# Mutating a helical minibinder against an archaeal class IV adenylate cyclase

Target sequence: MEVEIKAKIENRENVENKLRELGAIFVGEETEEDIYFQHPSRNFALTDEALRIRNGKVLTYKGPKVDKDTKSREEIEVNIENGNKMREILKKLGFVPVAKVRKIRRIYKIGEVTVSIDHLDLLGDFVEIECIGEYSSSRHKVFQLATLLELREFIRKSYLELLIEKIGRIKDQGL

Starting binder sequence: MSPEEKERRELEAEQNYQQVLQYKAQMEAADAKKARGEYSEETAARLKAEYLRLAGEIIKKFSQ

Backbone model:
Amino acid sequence: MEVEIKAKIENRENVENKLRELGAIFVGEETEEDIYFQHPSRNFALTDEALRIRNGKVLTYKGPKVDKDTKSREEIEVNIENGNKMREILKKLGFVPVAKVRKIRRIYKIGEVTVSIDHLDLLGDFVEIECIGEYSSSRHKVFQLATLLELREFIRKSYLELLIEKIGRIKDQGL
Amino acid sequence: MSPEEKERRELEAEQNYQQVLQYKAQMEAADAKKARGEYSEETAARLKAEYLRLAGEIIKKFSQ
């Protein structure tokens, strides 16, 4: 089971310095471009589900959140050889692309815990902390690290949900 | 895994979590002393970095 939390951060460099002081290992930096799809008859916003293609290479289904304190959810992933063909299959089945989310992600590891420092245009900087394993033990590891990083603004919403809300506010202010 | 082994692992995890909280409290105490003028900014930062290093060792220990 994957236990995950997300927090908004104001000082990205400060968080990365703390990770280095904790002895975390920098794994790398990547750009993630996610195209999200809406189901033809289920409203994913109401069911708390998601379907996306990442970088044209990975198809991911995310189920509803499983607890109140984290962003934890069932995830089913499969590598795809042809993202354009997969998009066409989804289109034939009635799915519609509804958003693109792009982030620059810097990845650290400490023990069994993964920490991602994310930058998204319009939204700013975030940290995600995740651990895969037995729920109770993984939860302890994740929250221990969150405490040590002095994270304060915890967010249960996905980047997709945050982006949709941000765009809606911009349009309302422009009218 | 046996009920006894599961209980032992949960107890150890809780003890490690409490130790991390104690290091966090020490970091907060260093900041409080800085705010009262008892510590310089440099002294408080050095102590907090040491407590973070020690907490990191606890977290790595869970991985073994």

The site on the cyclase ran along a helix carrying H140, K141, Q144, T147 and L148, with E150 in the loop beyond. Beside it lay the target's K18, E21 and L22 on another helix, and I110 to E112 on a strand and loop. The 64-residue binder met this surface with two helices.

All structures and binding effects here were computed, and none was measured in a laboratory. Each candidate was made from the best design so far, the incumbent, and compared with it.

## Helix 1 and the surface around target H140 and L148

The first candidate was E14K, reversing the charge of a helix 1 glutamate that hydrogen-bonded to target H140. The prediction flagged a possible affinity loss. The variant could not be placed reliably on the target, so the reason is a guess: the starting interface may have depended on that hydrogen bond.

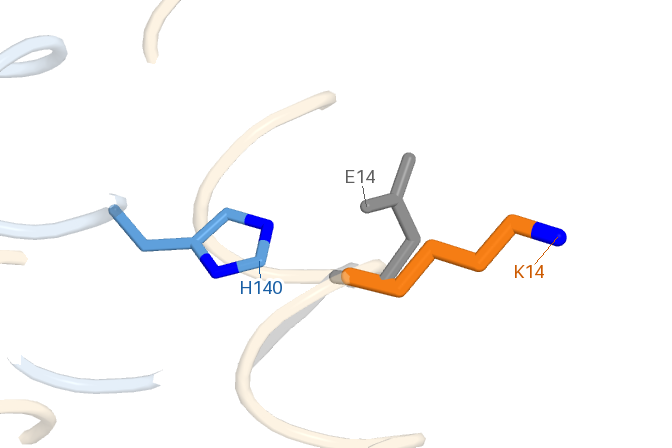
E14K beside target H140, with the old side chain in gray, the new one in orange and target residues in blue. Here and below, any dashes link polar atoms that lie close in one sampled model; the description keeps to bonds found in a majority of the models.

K6E reversed a charge earlier in helix 1, where the lysine had no consistent contact with the target. Binding-wise, the variant was predicted to be impaired. No dependable binding mode emerged, and the contacts did not explain the loss.

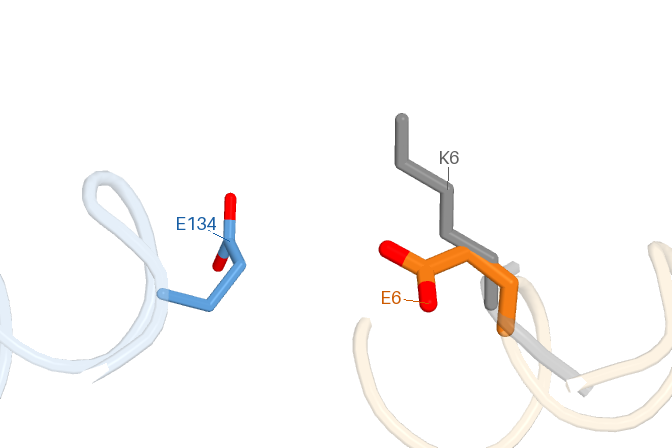
K6E, shown with target E134.

A55L enlarged a helix 2 alanine that rested against target L148. This candidate was modelled as a worse binder than the incumbent. Its placement was uncertain, but a branched leucine probably needed more room than the gap offered.

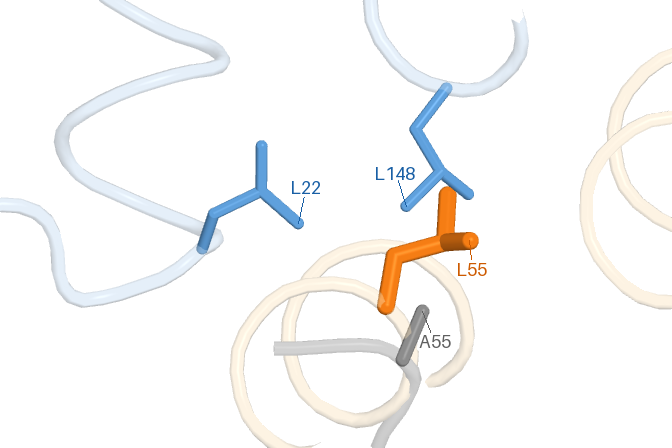
A55L with target L22 and L148.

K24Y replaced a helix 1 lysine that lay against target T147 and formed a salt bridge with target E150. Given this mutation, the model expected diminished binding. It found no convincing arrangement for the pair. A bulky, neutral ring may have been a poor substitute for a flexible, positive chain.

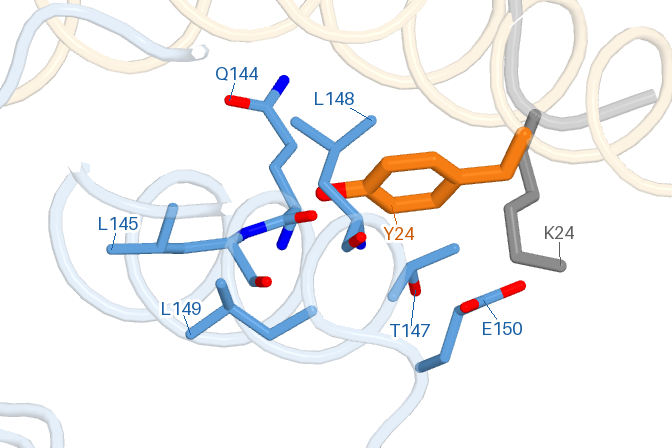
K24Y near target Q144, T147, L148 and E150.

E14R returned to the glutamate bonded to target H140, this time with arginine. Its predicted effect was to reduce binding, and the starting design remained the incumbent. The complex was again ill defined. As with lysine, losing the hydrogen bond may have been costly in this background.

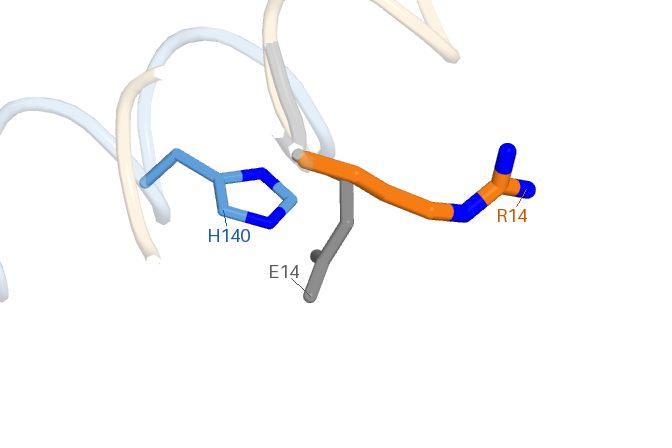
E14R next to target H140.

A55G removed the methyl group that helix 2 pressed against target L148. The prediction flagged a large possible affinity gain, and this candidate became the incumbent. G55 only grazed target L22 and L148, but contacts appeared elsewhere: binder A13 with target H140, binder V20 with target T147, and binder I59 with target Q144. Meanwhile, binder Y17 left target H140, binder S63 left target G111, and binder K24 lost its salt bridge.

Glycine usually destabilizes a helix, but it also lets helices approach closely. The spread of these changes suggests that removing one methyl allowed the whole binder to settle into a better fit.

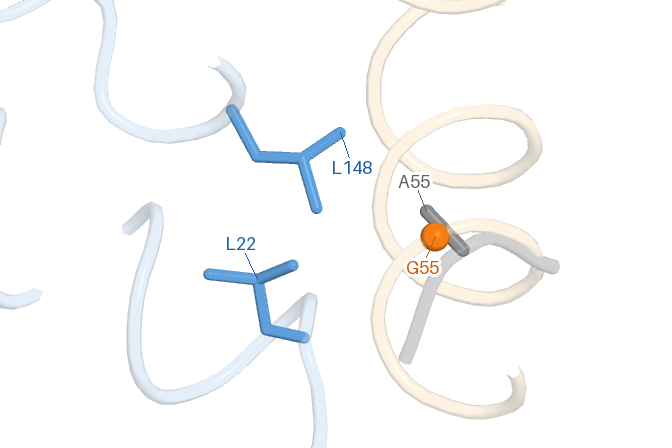
A55G with target L22 and L148.

A13G removed another methyl, from the helix 1 alanine that now touched target H140. In terms of predicted binding, the variant was improved, and it took over with both glycines. The backbone of G13 hydrogen-bonded to target Q144, while binder M1 reached target E134 and binder F62 reached target H140. Closer approach was again the likely benefit, here giving a target side chain access to the binder's backbone.

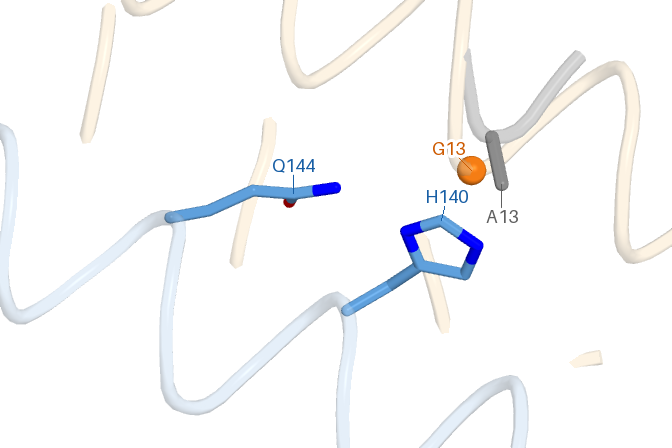
A13G with target H140 and Q144.

E10D shortened a helix 1 glutamate that hydrogen-bonded to target S136 and H140. The candidate was computed to be about as good a binder as the incumbent and was not kept. D10 bonded only to S136, which suggests that the second hydrogen bond was dispensable.

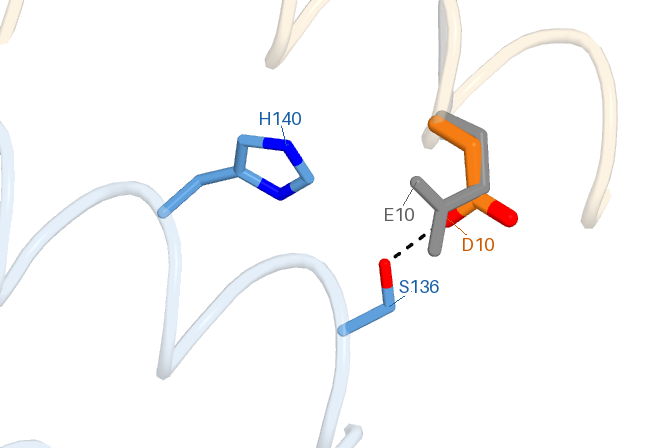
E10D alongside target S136 and H140.

G55Q put a long polar side chain where the binder's glycine skimmed target L22 and L148. With this mutation, the model expected greatly diminished binding. It gave no trustworthy complex, but the series was consistent with a space limit: glycine beat alanine, and both leucine and glutamine lost to smaller residues. Burying an amide among leucines may have added to the cost.

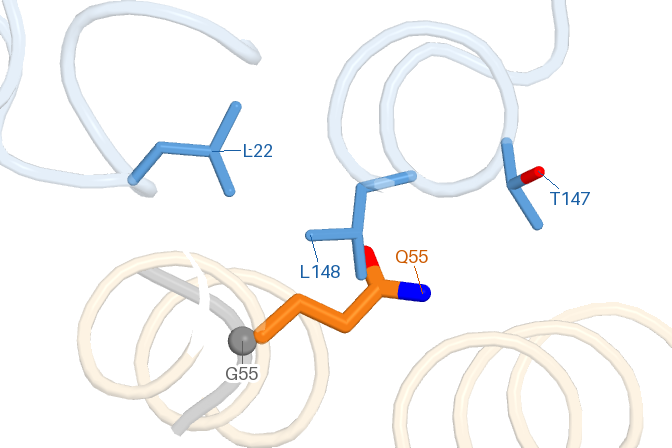
G55Q with target L22, T147 and L148.

## The binder's C-terminal end and the edge at target T147

S63H changed a serine at the end of helix 2 that sat against target E112. What it did to predicted binding was reduce it sharply. H63 made only glancing contact with target E112 and K141, so the ring probably could not tuck in where the small serine had.

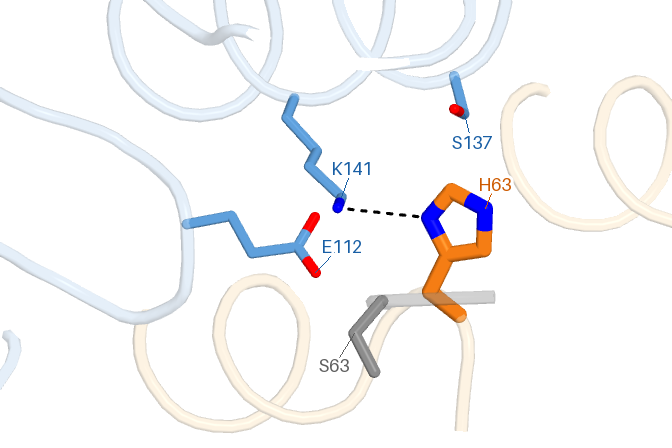
S63H with target E112, S137 and K141.

K24Q neutralized the binder lysine that still leaned on target T147. The calculation flagged a large possible affinity loss. Yet Q24 kept that contact and added a hydrogen bond to the T147 backbone, and binder E28 gained a salt bridge with target R152. Those contacts did not explain the result. Both replacements at position 24 removed a positive charge near target E150, which may have mattered even without a direct salt bridge.

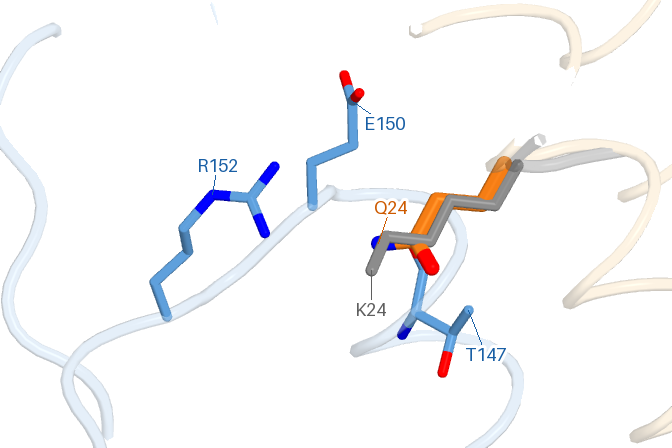
K24Q with target T147, E150 and R152.

F62H swapped rings on helix 2, where phenylalanine lay across target S137, H140 and K141. For binding, the variant was predicted to be severely impaired. Its position on the target was unresolved. Histidine is smaller and more polar, and probably made a poorer cover for the target's H140 ring and the hydrocarbon stem of K141.

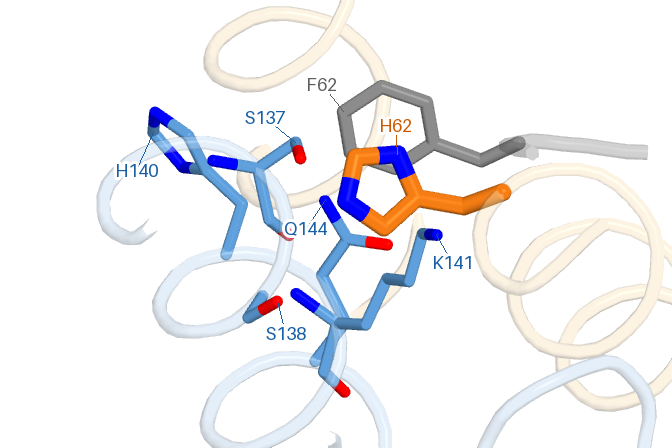
F62H among target S137, H140, K141 and Q144.

## Helix 1 opposite target H140 and Q144

Y17S replaced a large helix 1 tyrosine, which rested on target Q144, with a small polar residue. The candidate was modelled as a better binder than the incumbent, so S17 was carried forward with the two glycines. The serine hydrogen-bonded to both target H140 and Q144. A hydroxyl held close to the backbone apparently suited these polar partners better than one at the far end of a ring.

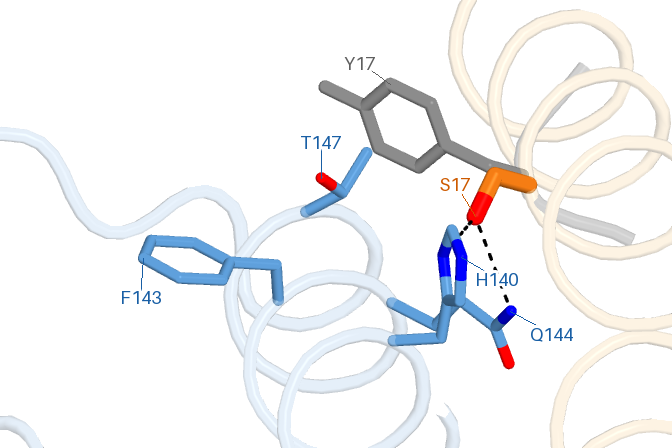
Y17S with target H140, F143, Q144 and T147.

E14K was then tried on this incumbent, in which the glutamate only brushed target H140. The model expected essentially unaltered binding, and the mutation was not kept. K14 brushed H140 just as lightly. The same mutation had hurt the starting design, where E14 made a hydrogen bond. With binder E10, S17 and F62 now engaging that histidine, position 14 had probably become peripheral.

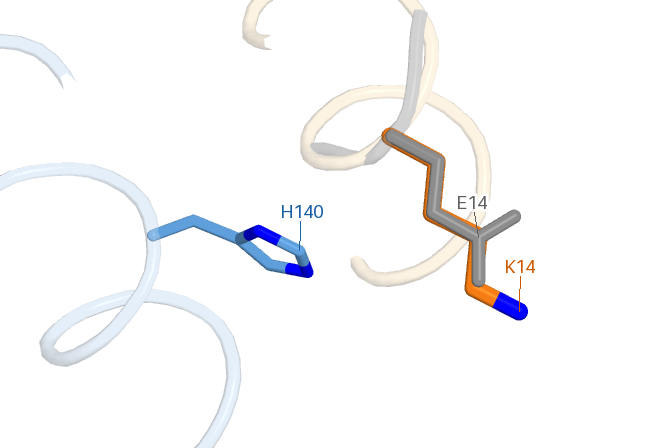
E14K and target H140.

## Either side of the target helix, at E150 and I110

E28D shortened a helix 1 glutamate that sat near the like charge of target E150. It did essentially nothing to predicted binding, and the incumbent stayed. D28 remained close to E150, although binder K24 and M27 gained contact with that target residue and binder K48 formed a salt bridge to it. Any repulsion presumably persisted, and the added contacts brought no evident benefit.

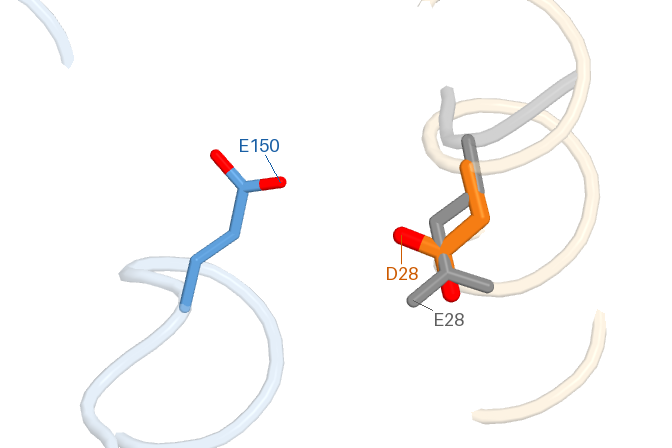
E28D near target E150.

I59K put a charge on helix 2, where isoleucine nestled among target I110, Q144 and L145. The prediction flagged a large possible loss of affinity. No reliable complex was obtained. The likely problem was burying a charged amine in a mostly hydrophobic patch while giving up the branched side chain that filled it.

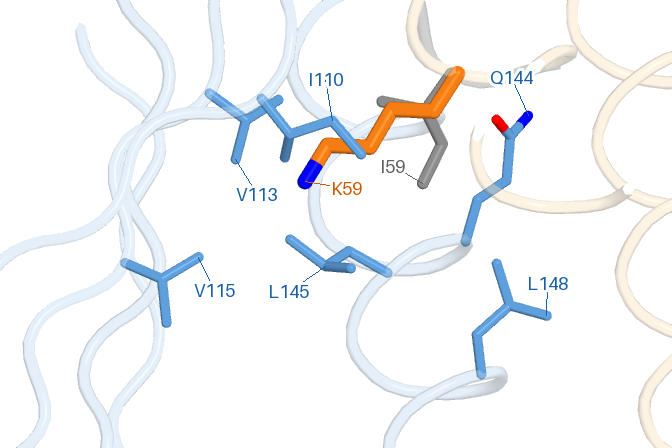
I59K among target I110, V113, Q144, L145 and L148.

K60R kept the charge of the neighbouring binder lysine, which touched target I110. Binding-wise, the variant was predicted to be about unchanged, and it was not adopted. R60 hydrogen-bonded to the backbone of target L22 and G23 instead, perhaps trading one modest interaction for another of similar value.

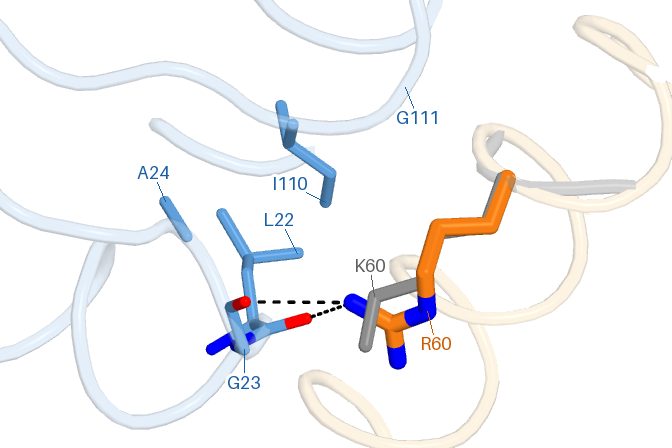
K60R with target L22, G23 and I110.

E14R put arginine in place of the binder glutamate that lightly touched target H140. The candidate was computed to bind about as well as the incumbent, which was retained. R14 also made only marginal contact with H140, supporting the idea that this position mattered in the starting interface but little in the rearranged one.

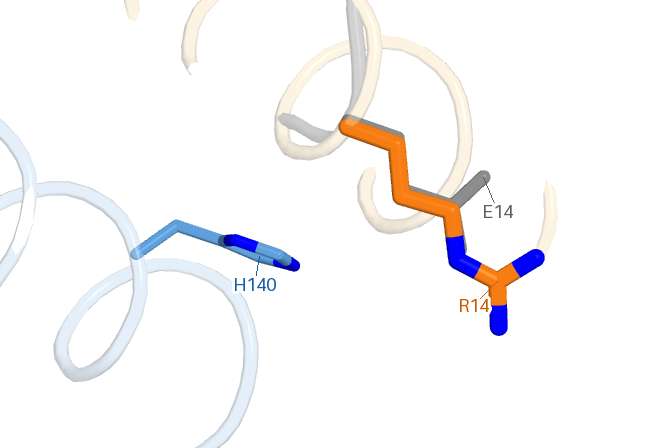
E14R shown with target H140.

## The whole interface

The best design was A13G/Y17S/A55G. It was predicted to bind far better than the start, with a confidently modelled interface, and each of its mutations made a residue smaller.

Final binder sequence: MSPEEKERRELEGEQNSQQVLQYKAQMEAADAKKARGEYSEETAARLKAEYLRLGGEIIKKFSQ

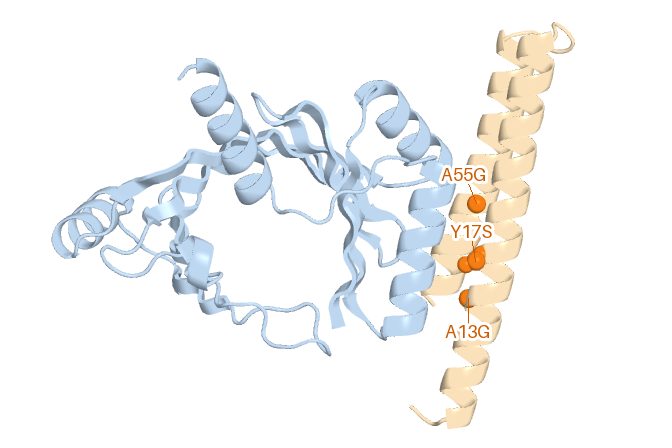
The final complex, with the target in pale blue, the binder in pale orange and the side chains that differ from the start as orange spheres.

For this target, the predictions favored small residues where the binder's helices faced the target most closely. That meant glycine at 55 opposite target L22 and L148, glycine at 13 offering its backbone to target Q144, and serine at 17 bonding to target H140 and Q144.

Around these, the predictions favored hydrophobic side chains, with binder I59 against target I110 and L145, and binder F62 across the target helix from S137 to Q144. Binder V20 and L52 also covered target L148, though neither was varied. At the edges, lysine was preferred at 24 and a small serine at 63. Binder positions 10, 28 and 60 tolerated conservative swaps, and 14 accepted a positive charge only in the later interface.

The changes to avoid, by these predictions, were bulk at 55 or 63, charge at 59, a polar ring at 62, and neutral replacements for the lysine at 24. Binder K6E was also unfavorable in the starting design, for no reason visible in the contacts.